Client: What is the target?

Consultant: A DNA-binding transcriptional regulator of the MarR family, from Actinomycetes. The site is mostly helical, with small and hydrophobic side chains bordered by polar and charged ones.

Client: The target sequence is: MTTVPVEQRLGLDIKRAEQALMAEKNRVLAAHGLTVAQYAVLLTLRESPGISGAGIARACLVTPQAASAVLKTLELKGLVARSRDEWTRNSSHIELTAEGGHLLAEADRDAAAVEQRILDVLTDAERTTLRGLLERCVSAVHPGGDTRKP

The starting design, a 72-residue minibinder, is: SDPAEDAFYEEFNPKYEELLYVAGDSRNPDSFSPEAKEVYDELLELYIDFMKSKYPQNTEEDIKDDLNFRYL

Modelled complex:
Amino acid sequence: MTTVPVEQRLGLDIKRAEQALMAEKNRVLAAHGLTVAQYAVLLTLRESPGISGAGIARACLVTPQAASAVLKTLELKGLVARSRDEWTRNSSHIELTAEGGHLLAEADRDAAAVEQRILDVLTDAERTTLRGLLERCVSAVHPGGDTRKP
Amino acid sequence: SDPAEDAFYEEFNPKYEELLYVAGDSRNPDSFSPEAKEVYDELLELYIDFMKSKYPQNTEEDIKDDLNFRYL
């Protein structure tokens, strides 16, 4: 067999799940003036303080250009700022502002509630299994190492 | 679920697949060939129409950045 039969492919199932989750996240995040992309970057900054723009792109699995565009908007909105490093004078480190942290905390309560609705229909064992299976799928299409392109 | 969402994805998904086909490995809209740019503009129009109708507070620039972030 040289071609996976369509009925055995998982791409549509993964896409449907992702699209359903993102549609509901869009709805709740729009009330806070945020797109899903903006929320994803703010969340990444909270989880990895001082991360670079390249680090954000890797963490979100997006191009550096796509991450840079979102960061520019967040910076103009006063939600993120570049930290200065006296040693290097390098402004590549990015941090949440106080306003960004407050907005993220409010938005994340609503976004986390969406996640909770998914978790409520799964057992603990199913959650652990699903996470592991998804991680394996990601690794299968993005083998570790030096893969810089989408 | 939501019929407006279903209708959007029925139109968006094939157009997105067309974009990936005509754009090849390119993911920067500023560098798209004329054919890829045309498909991208159609995809973006679908996305803006849907996102603005559902979430009026989003600006077109934020929606464009969101599309590029999530799909390119």
């Amino acid at each position: 067999m040289t071609t996976v039969p369509v009925e055995q492919r998982l791409g549509l199932d993964i896409k449907r799940a992702e699209q359903a989750l993102m549609a509901e996240k869009n709805r709740v995040l729009a009330a806070h003036g945020l797109t899903v992309a903006q929320y994803a970057v703010l969340l990444t900054l909270r989880e990895s303080p001082g991360i670079s723009g390249a680090g954000i792109a890797r963490a979100c699995l997006v191009t550096p250009q796509a991450a840079s565009a979102v960061l520019k908007t967040l910076e103009l909105k006063g939600l993120v700022a570049r930290s200065r490093d006296e040693w290097t004078r390098n402004s590549s480190h990015i941090e949440l502002t106080a306003e960004g942290g407050h907005l993220l905390a409010e938005a994340d309560r609503d976004a986390a509630a969406v996640e909770q609705r998914i978790l409520d229909v799964l057992t603990d064992a199913e959650r652990t299994t699903l996470r592991g299976l998804l991680e394996r799928c990601v690794s299968a299409v993005h083998p570790g190492g030096d893969t810089r392109k989408p | 679920s939501d019929p407006a969402e279903d209708a959007f994805y029925e139109e968006f998904n094939p157009k997105y697949e067309e974009l990936l086909y005509v754009a090849g490995d390119s993911r920067n809209p500023d560098s798209f060939s004329p054919e890829a740019k045309e498909v991208y503009d159609e995809l973006l129009e679908l996305y803006i129409d849907f996102m603005k109708s559902k979430y009026p507070q989003n600006t077109e620039e934020d929606i464009k950045d969101d599309l590029n972030f999530r799909y390119l």

How do they meet?

Consultant: The binder's third helix sets Phe69 among target residues including Ala37, Val41, Val62 and Val70. Its first helix reaches target Lys15 and Gln19, and a loop lies against target Ala30. All structures and binding effects here are model predictions, so experiments might show something different.

Client: Is glutamine 57 to alanine, with aspartate 62 to tyrosine, bad news for binding?

Consultant: Yes, predicted binding suffers, and the candidate has no reliable placement. Binder Gln57 hydrogen-bonds to the backbone of target Ala30, while binder Asp62 hydrogen-bonds to target Gln38 and forms a salt bridge with Lys77. The edits remove an amide and a charge, and either loss could matter.

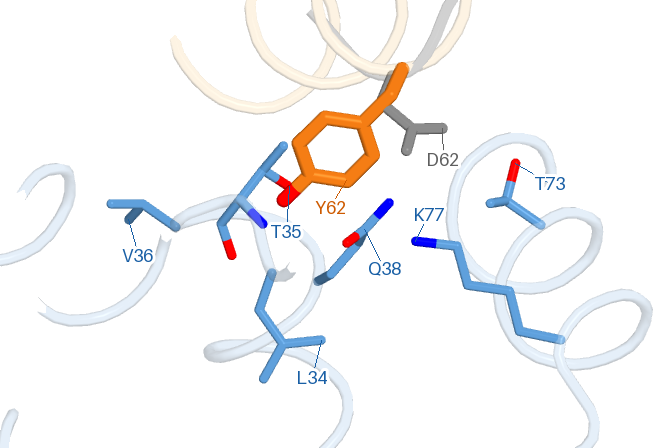
Aspartate 62 to tyrosine, overlaid on the parent's pose near target Gln38 and Lys77, with the old side chain gray, the new one orange and target residues blue. Each close-up shows one of several predicted models, with close polar atoms joined by dashes; the text follows the consensus of the predictions, so the two can differ.

Client: How does tyrosine 9 to histidine, with aspartate 30 to alanine, change binding?

Consultant: It leaves predicted binding about as is. Histidine rests against target Gln19 as tyrosine does, so a smaller ring seems adequate. Binder position 30 has no lasting contact either way. The parent sequence stays.

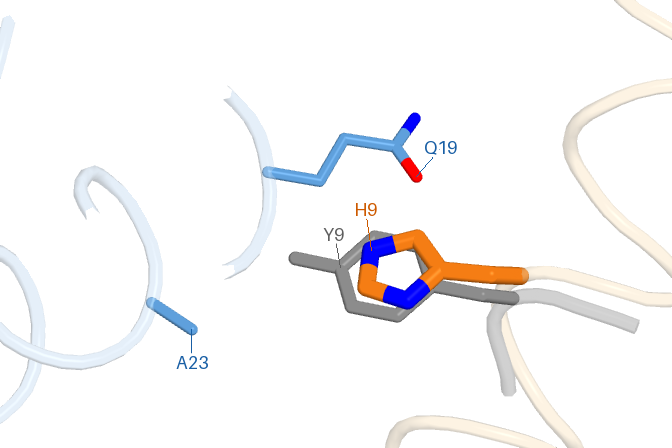
Tyrosine 9 to histidine, with target Gln19 and Ala23.

Client: Is glutamate 5 to leucine an upgrade or a downgrade?

Consultant: A predicted upgrade. Glutamate only grazes target Ala23, whereas leucine settles against it. A hydrocarbon side chain probably suits that methyl group better than a carboxylate does. This becomes the parent sequence.

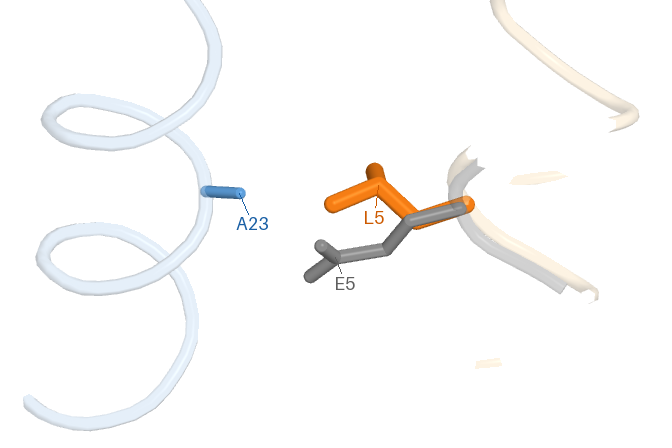
Glutamate 5 to leucine, with target Ala23.

Client: Could leucine 72 to asparagine boost affinity?

Consultant: No, it likely reduces binding in the model, so Leu72 stays. Both side chains, at the binder's tip, merely brush target Thr63, and the contacts don't explain the drop.

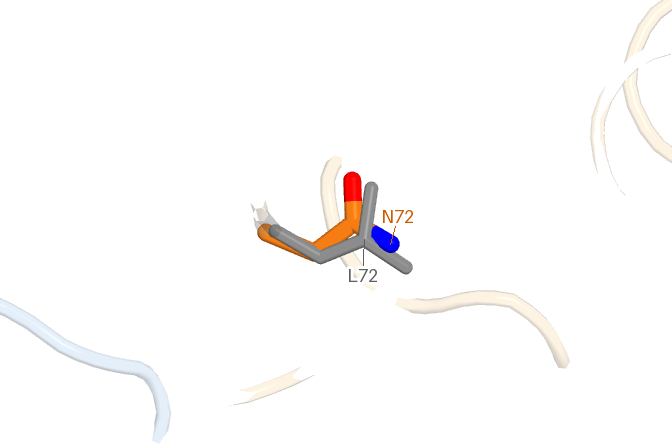
Leucine 72 to asparagine, with no target residue near enough to draw.

Client: Does arginine 70 to proline, with leucine 72 to lysine, reduce binding?

Consultant: Yes, the predicted loss is large, with no dependable bound arrangement. Binder Arg70 lies against target Met22 and Val36. Proline removes that long side chain and may distort the third helix, though lysine near target Thr63 could share the blame.

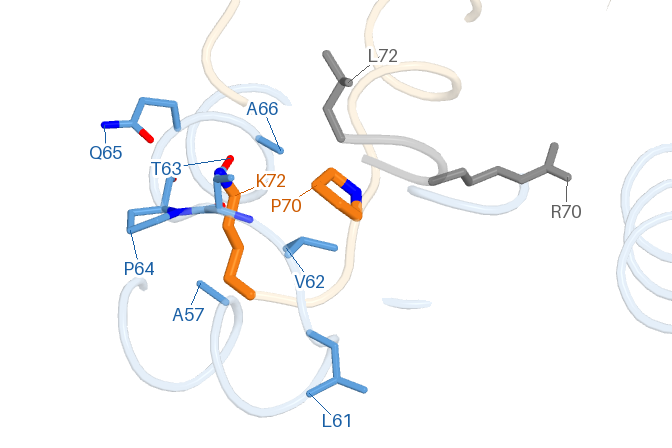
Arginine 70 to proline and leucine 72 to lysine, overlaid on the parent's pose near target Val62, Thr63 and Ala66.

Client: Real talk, is tyrosine 9 to glutamine, with aspartate 66 to methionine, bad news?

Consultant: Yes, predicted binding suffers badly, and the binder's placement becomes uncertain. Binder Tyr9 touches target Gln19, while binder Asp66 nestles against target Thr35 and Ala37 and hydrogen-bonds to the latter's backbone. Methionine is a poor substitute for that acceptor, but this candidate can't separate the two edits.

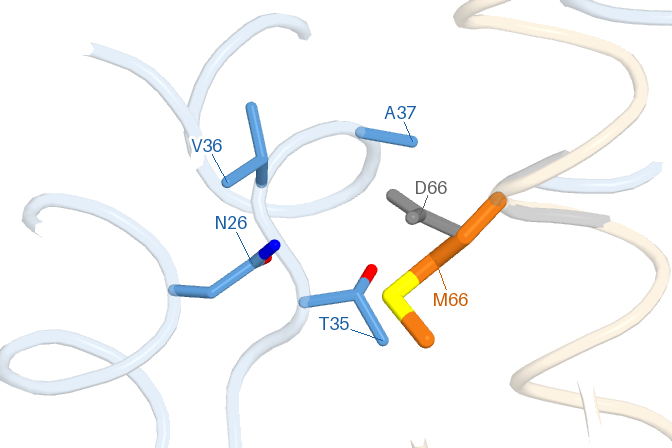
Aspartate 66 to methionine, overlaid on the parent's pose near target Thr35, Val36 and Ala37.

Client: Briefly, what does serine 31 to threonine do?

Consultant: Predicted binding stays about the same. Neither side chain keeps contact with the target from this loop. Binder Asp66 picks up a hydrogen bond to the backbone of target Val36, without evident benefit, and the edit is not kept.

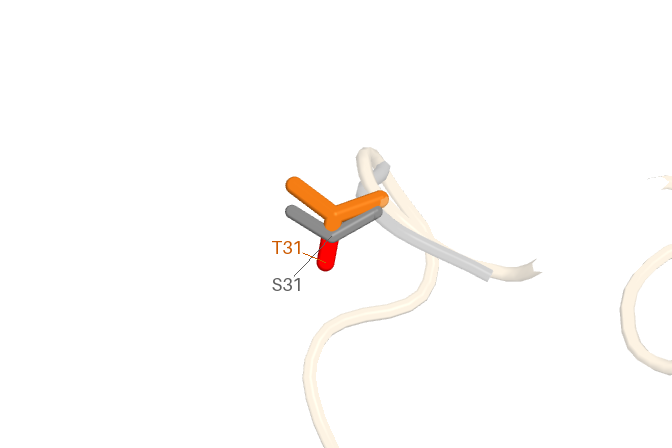
Serine 31 to threonine, with no target residue near enough to draw.

Client: Upgrade or downgrade for asparagine 58 to phenylalanine?

Consultant: A large predicted upgrade. Asparagine skims target Ala30, Leu34 and Thr35, while phenylalanine lies against all three and Gly33. The broad ring probably buries a surface that the small amide leaves exposed. The gain comes despite binder Asp62 losing its salt bridge to target Lys77. Phe58 joins the parent sequence.

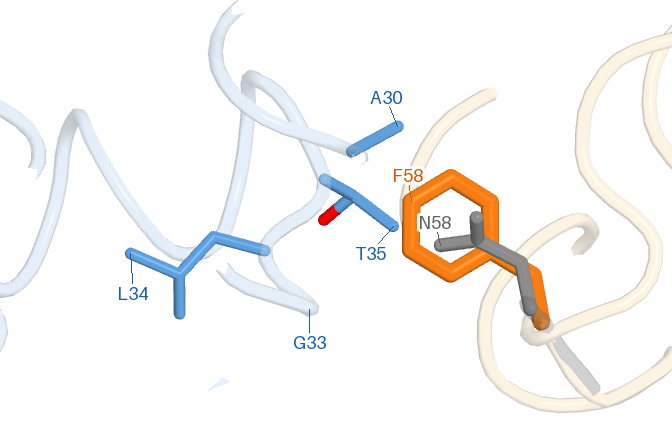
Asparagine 58 to phenylalanine, with target Ala30, Gly33, Leu34 and Thr35.

Client: Could arginine 27 to tryptophan, with leucine 72 to tyrosine, strengthen binding?

Consultant: No, it is expected to weaken it. Tryptophan removes a positive charge near target Arg148 but finds no lasting contact. Tyrosine reaches target Thr63 and Ala66, yet Leu72's backbone hydrogen bond to target Arg148 goes, as does binder Arg70's contact with target Val36. Those losses may outweigh the new packing, and neither edit is kept.

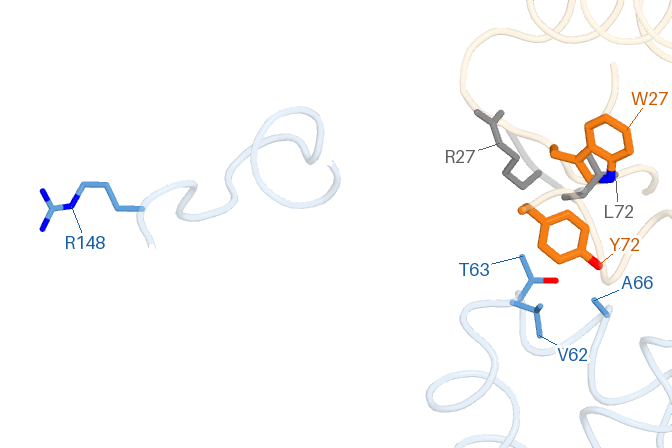
Leucine 72 to tyrosine and arginine 27 to tryptophan, with target Thr63, Ala66 and Arg148.

Client: Does serine 31 to aspartate reduce binding?

Consultant: No, predicted binding holds. Like serine and threonine, aspartate makes no regular contact here, so its charge seems to matter little. The parent sequence is unchanged.

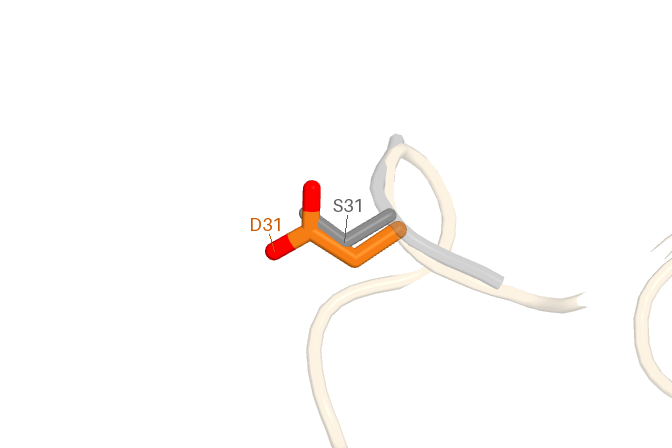
Serine 31 to aspartate, with no target residue near enough to draw.

Client: Is it bad news to pair tyrosine 16 to histidine with serine 31 to aspartate?

Consultant: No, good news: predicted binding rises. Since Asp31 alone is neutral, histidine appears responsible, by itself or in combination. It just grazes target Pro150, where tyrosine has no lasting contact, which is too little to explain the gain. Both edits enter the parent sequence.

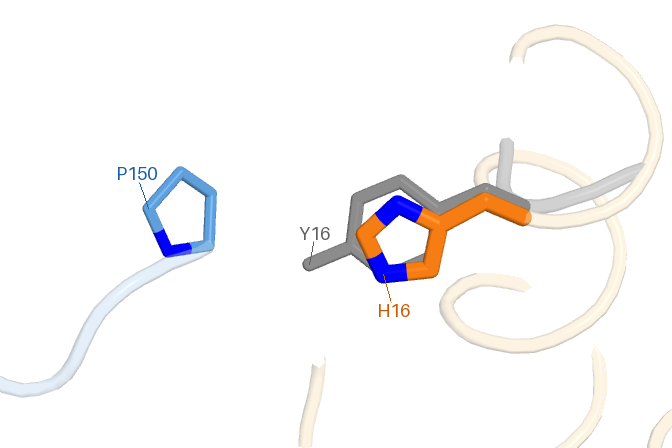
Tyrosine 16 to histidine, with target Pro150.

Client: How does aspartate 66 to leucine change binding?

Consultant: It sharply erodes predicted binding, leaving no trustworthy placement. Aspartate fits against target Thr35 and Ala37 and accepts a hydrogen bond from the Ala37 backbone, which leucine's side chain cannot do. Together with the methionine candidate, this suggests that the spot needs a compact polar acceptor.

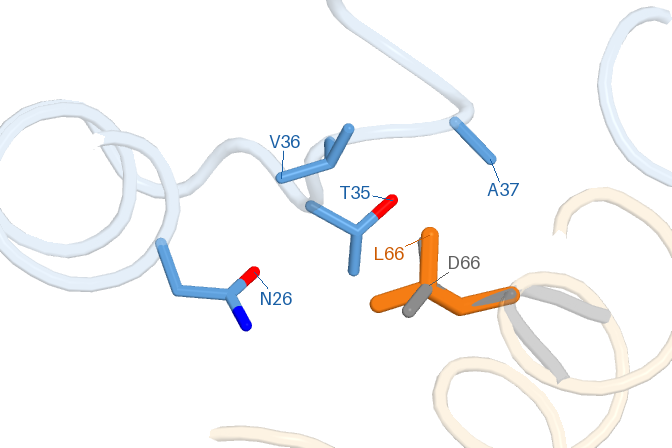
Aspartate 66 to leucine, overlaid on the parent's pose near target Thr35, Val36 and Ala37.

Client: Is tyrosine 55 to aspartate, with phenylalanine 69 to tryptophan, an upgrade or a downgrade?

Consultant: A steep predicted downgrade. Binder Tyr55 covers target Asn26, Arg27 and Ala30 and hydrogen-bonds to the Arg27 backbone, whereas aspartate only brushes target Ala30 and Gly33. Binder Gln57 also loses its hydrogen bond. Tryptophan keeps most of phenylalanine's contacts, so the missing tyrosine is a natural suspect, but the bigger ring could also fit poorly.

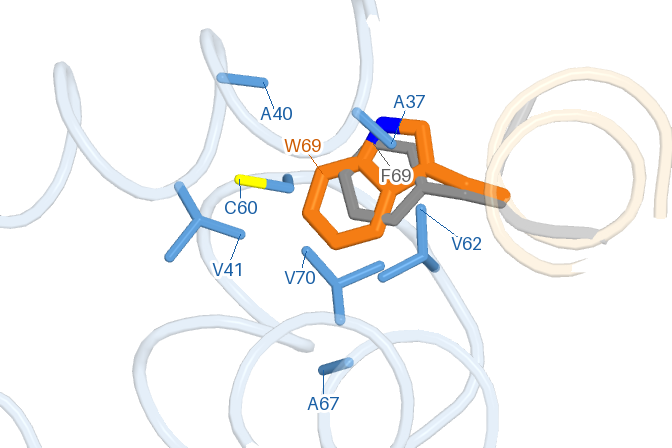
Phenylalanine 69 to tryptophan, with target Ala37, Ala40, Val41, Cys60, Val62, Ala67 and Val70.

Client: Could phenylalanine 69 to leucine boost affinity?

Consultant: No, computed binding falls a long way. Leucine still meets target Ala37, Val62, Ala66 and Val70, but loses Ala40, Val41, Cys60 and Ala67. Being hydrophobic is apparently not enough, and this pocket seems to need the reach of phenylalanine's ring. Phe69 stays.

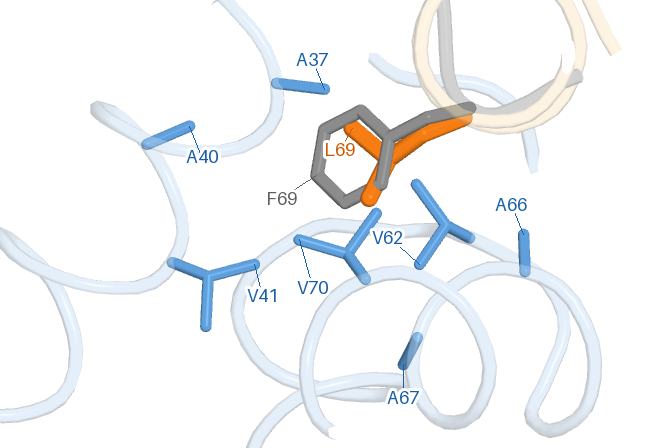
Phenylalanine 69 to leucine, with target Ala37, Ala40, Val41, Val62, Ala66, Ala67 and Val70.

Client: Does asparagine 28 to threonine reduce binding?

Consultant: No, it holds about level in the prediction. Both small polar side chains lean on target Gln65, so they seem interchangeable in this loop. The parent sequence keeps asparagine.

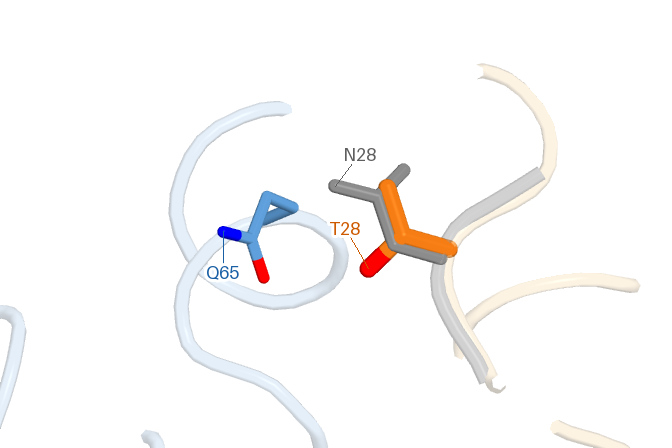
Asparagine 28 to threonine, with target Gln65.

Client: Frankly, is tyrosine 71 to valine bad news?

Consultant: Yes, predicted binding suffers. Both residues hardly reach target Pro150, so the effect may be indirect: neighbouring binder Arg70 loses contact with target Val36, although binder Asp65 gains a hydrogen bond to target Thr73. Tyrosine may help position the helix end, and it stays.

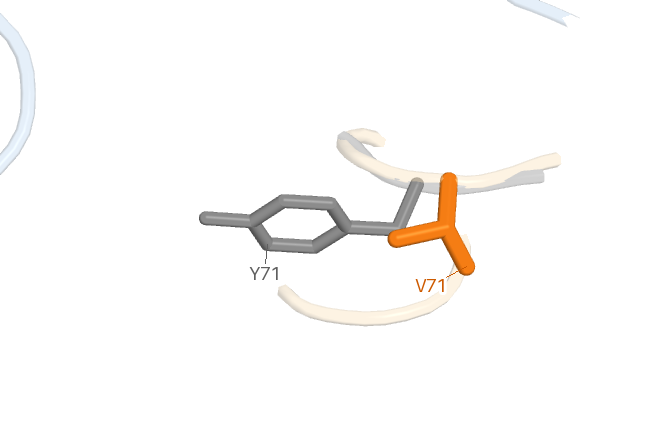
Tyrosine 71 to valine, with no target residue near enough to draw.

Client: What does phenylalanine 58 to tyrosine do?

Consultant: It leaves predicted binding roughly as is. The ring still covers target Ala30, Leu34 and Thr35, and tyrosine adds hydrogen bonds to target Asn26 and the Leu34 backbone. However, the contact with target Gly33 goes, along with binder Tyr55's bond to the target Arg27 backbone. The shared ring is probably what counts, and Phe58 remains.

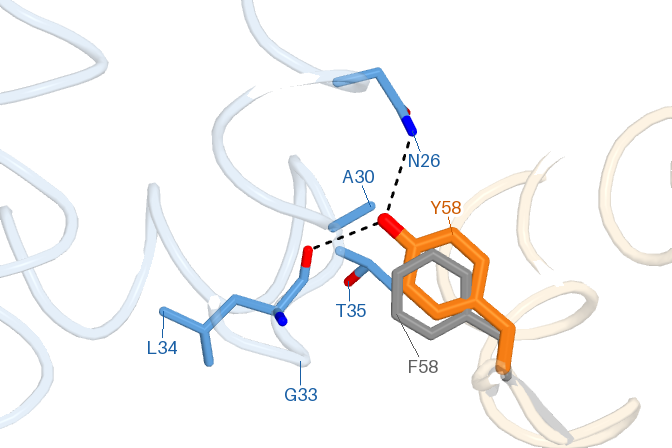
Phenylalanine 58 to tyrosine, with target Asn26, Ala30, Gly33, Leu34 and Thr35.

Client: Upgrade or downgrade for tyrosine 21 to arginine, with aspartate 62 to glutamate?

Consultant: An upgrade, by prediction. Binder position 21 has no lasting contact before or after. Glutamate keeps aspartate's hydrogen bond to target Gln38, rests against Thr73 and restores the salt bridge to Lys77. Its extra length plausibly helps, though neither edit is tested alone. Both are carried forward.

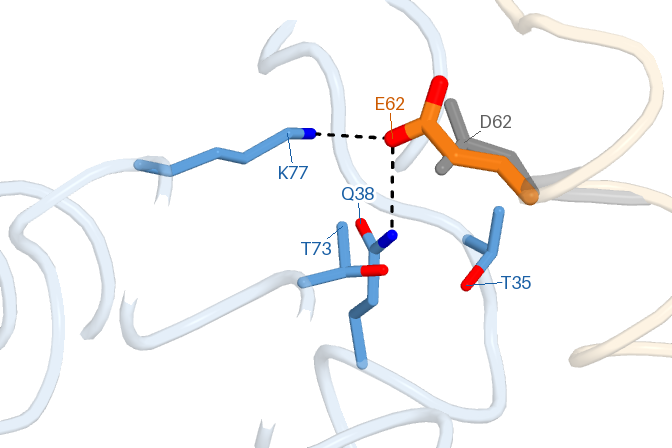
Aspartate 62 to glutamate, with target Thr35, Gln38, Thr73 and Lys77.

Client: Which design comes out best?

Consultant: That last candidate, which is predicted to bind far better than the start and has a confidently modelled interface. It carries Leu5, His16, Arg21, Asp31, Phe58 and Glu62.

Its sequence is: SDPALDAFYEEFNPKHEELLRVAGDSRNPDDFSPEAKEVYDELLELYIDFMKSKYPQFTEEEIKDDLNFRYL

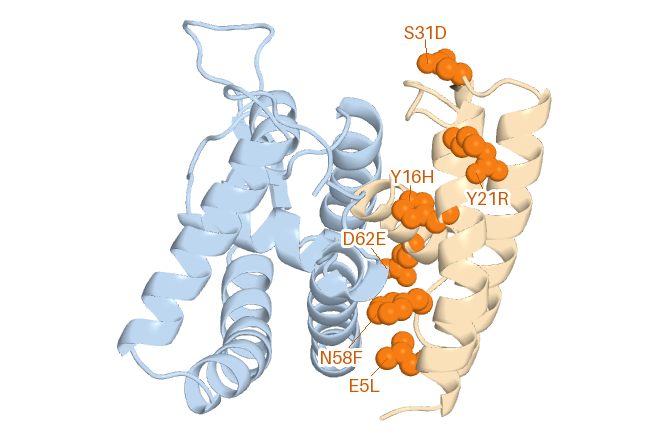
The whole final complex, with the target pale blue, the binder pale orange and side chains that differ from the start as orange spheres.

Client: So what does this target want from a binder?

Consultant: The predictions favor phenylalanine at binder position 69 to fill the hydrophobic pocket, and aspartate at 66 to meet the backbone of target Ala37. They favor phenylalanine or tyrosine at 58 over target Ala30, Leu34 and Thr35, and leucine at 5 against target Ala23. With less certainty, since the evidence comes from paired edits, they support binder Tyr55, Arg70, His16 and a glutamate at 62 reaching target Gln38 and Lys77. Binder positions 28 and 31 tolerate the small polar replacements tried.

They argue against shrinking binder Phe69, putting a hydrophobic side chain at 66 and, tentatively, proline at 70. They also favor leaving binder Tyr71 and Leu72 alone, however slight their contacts look.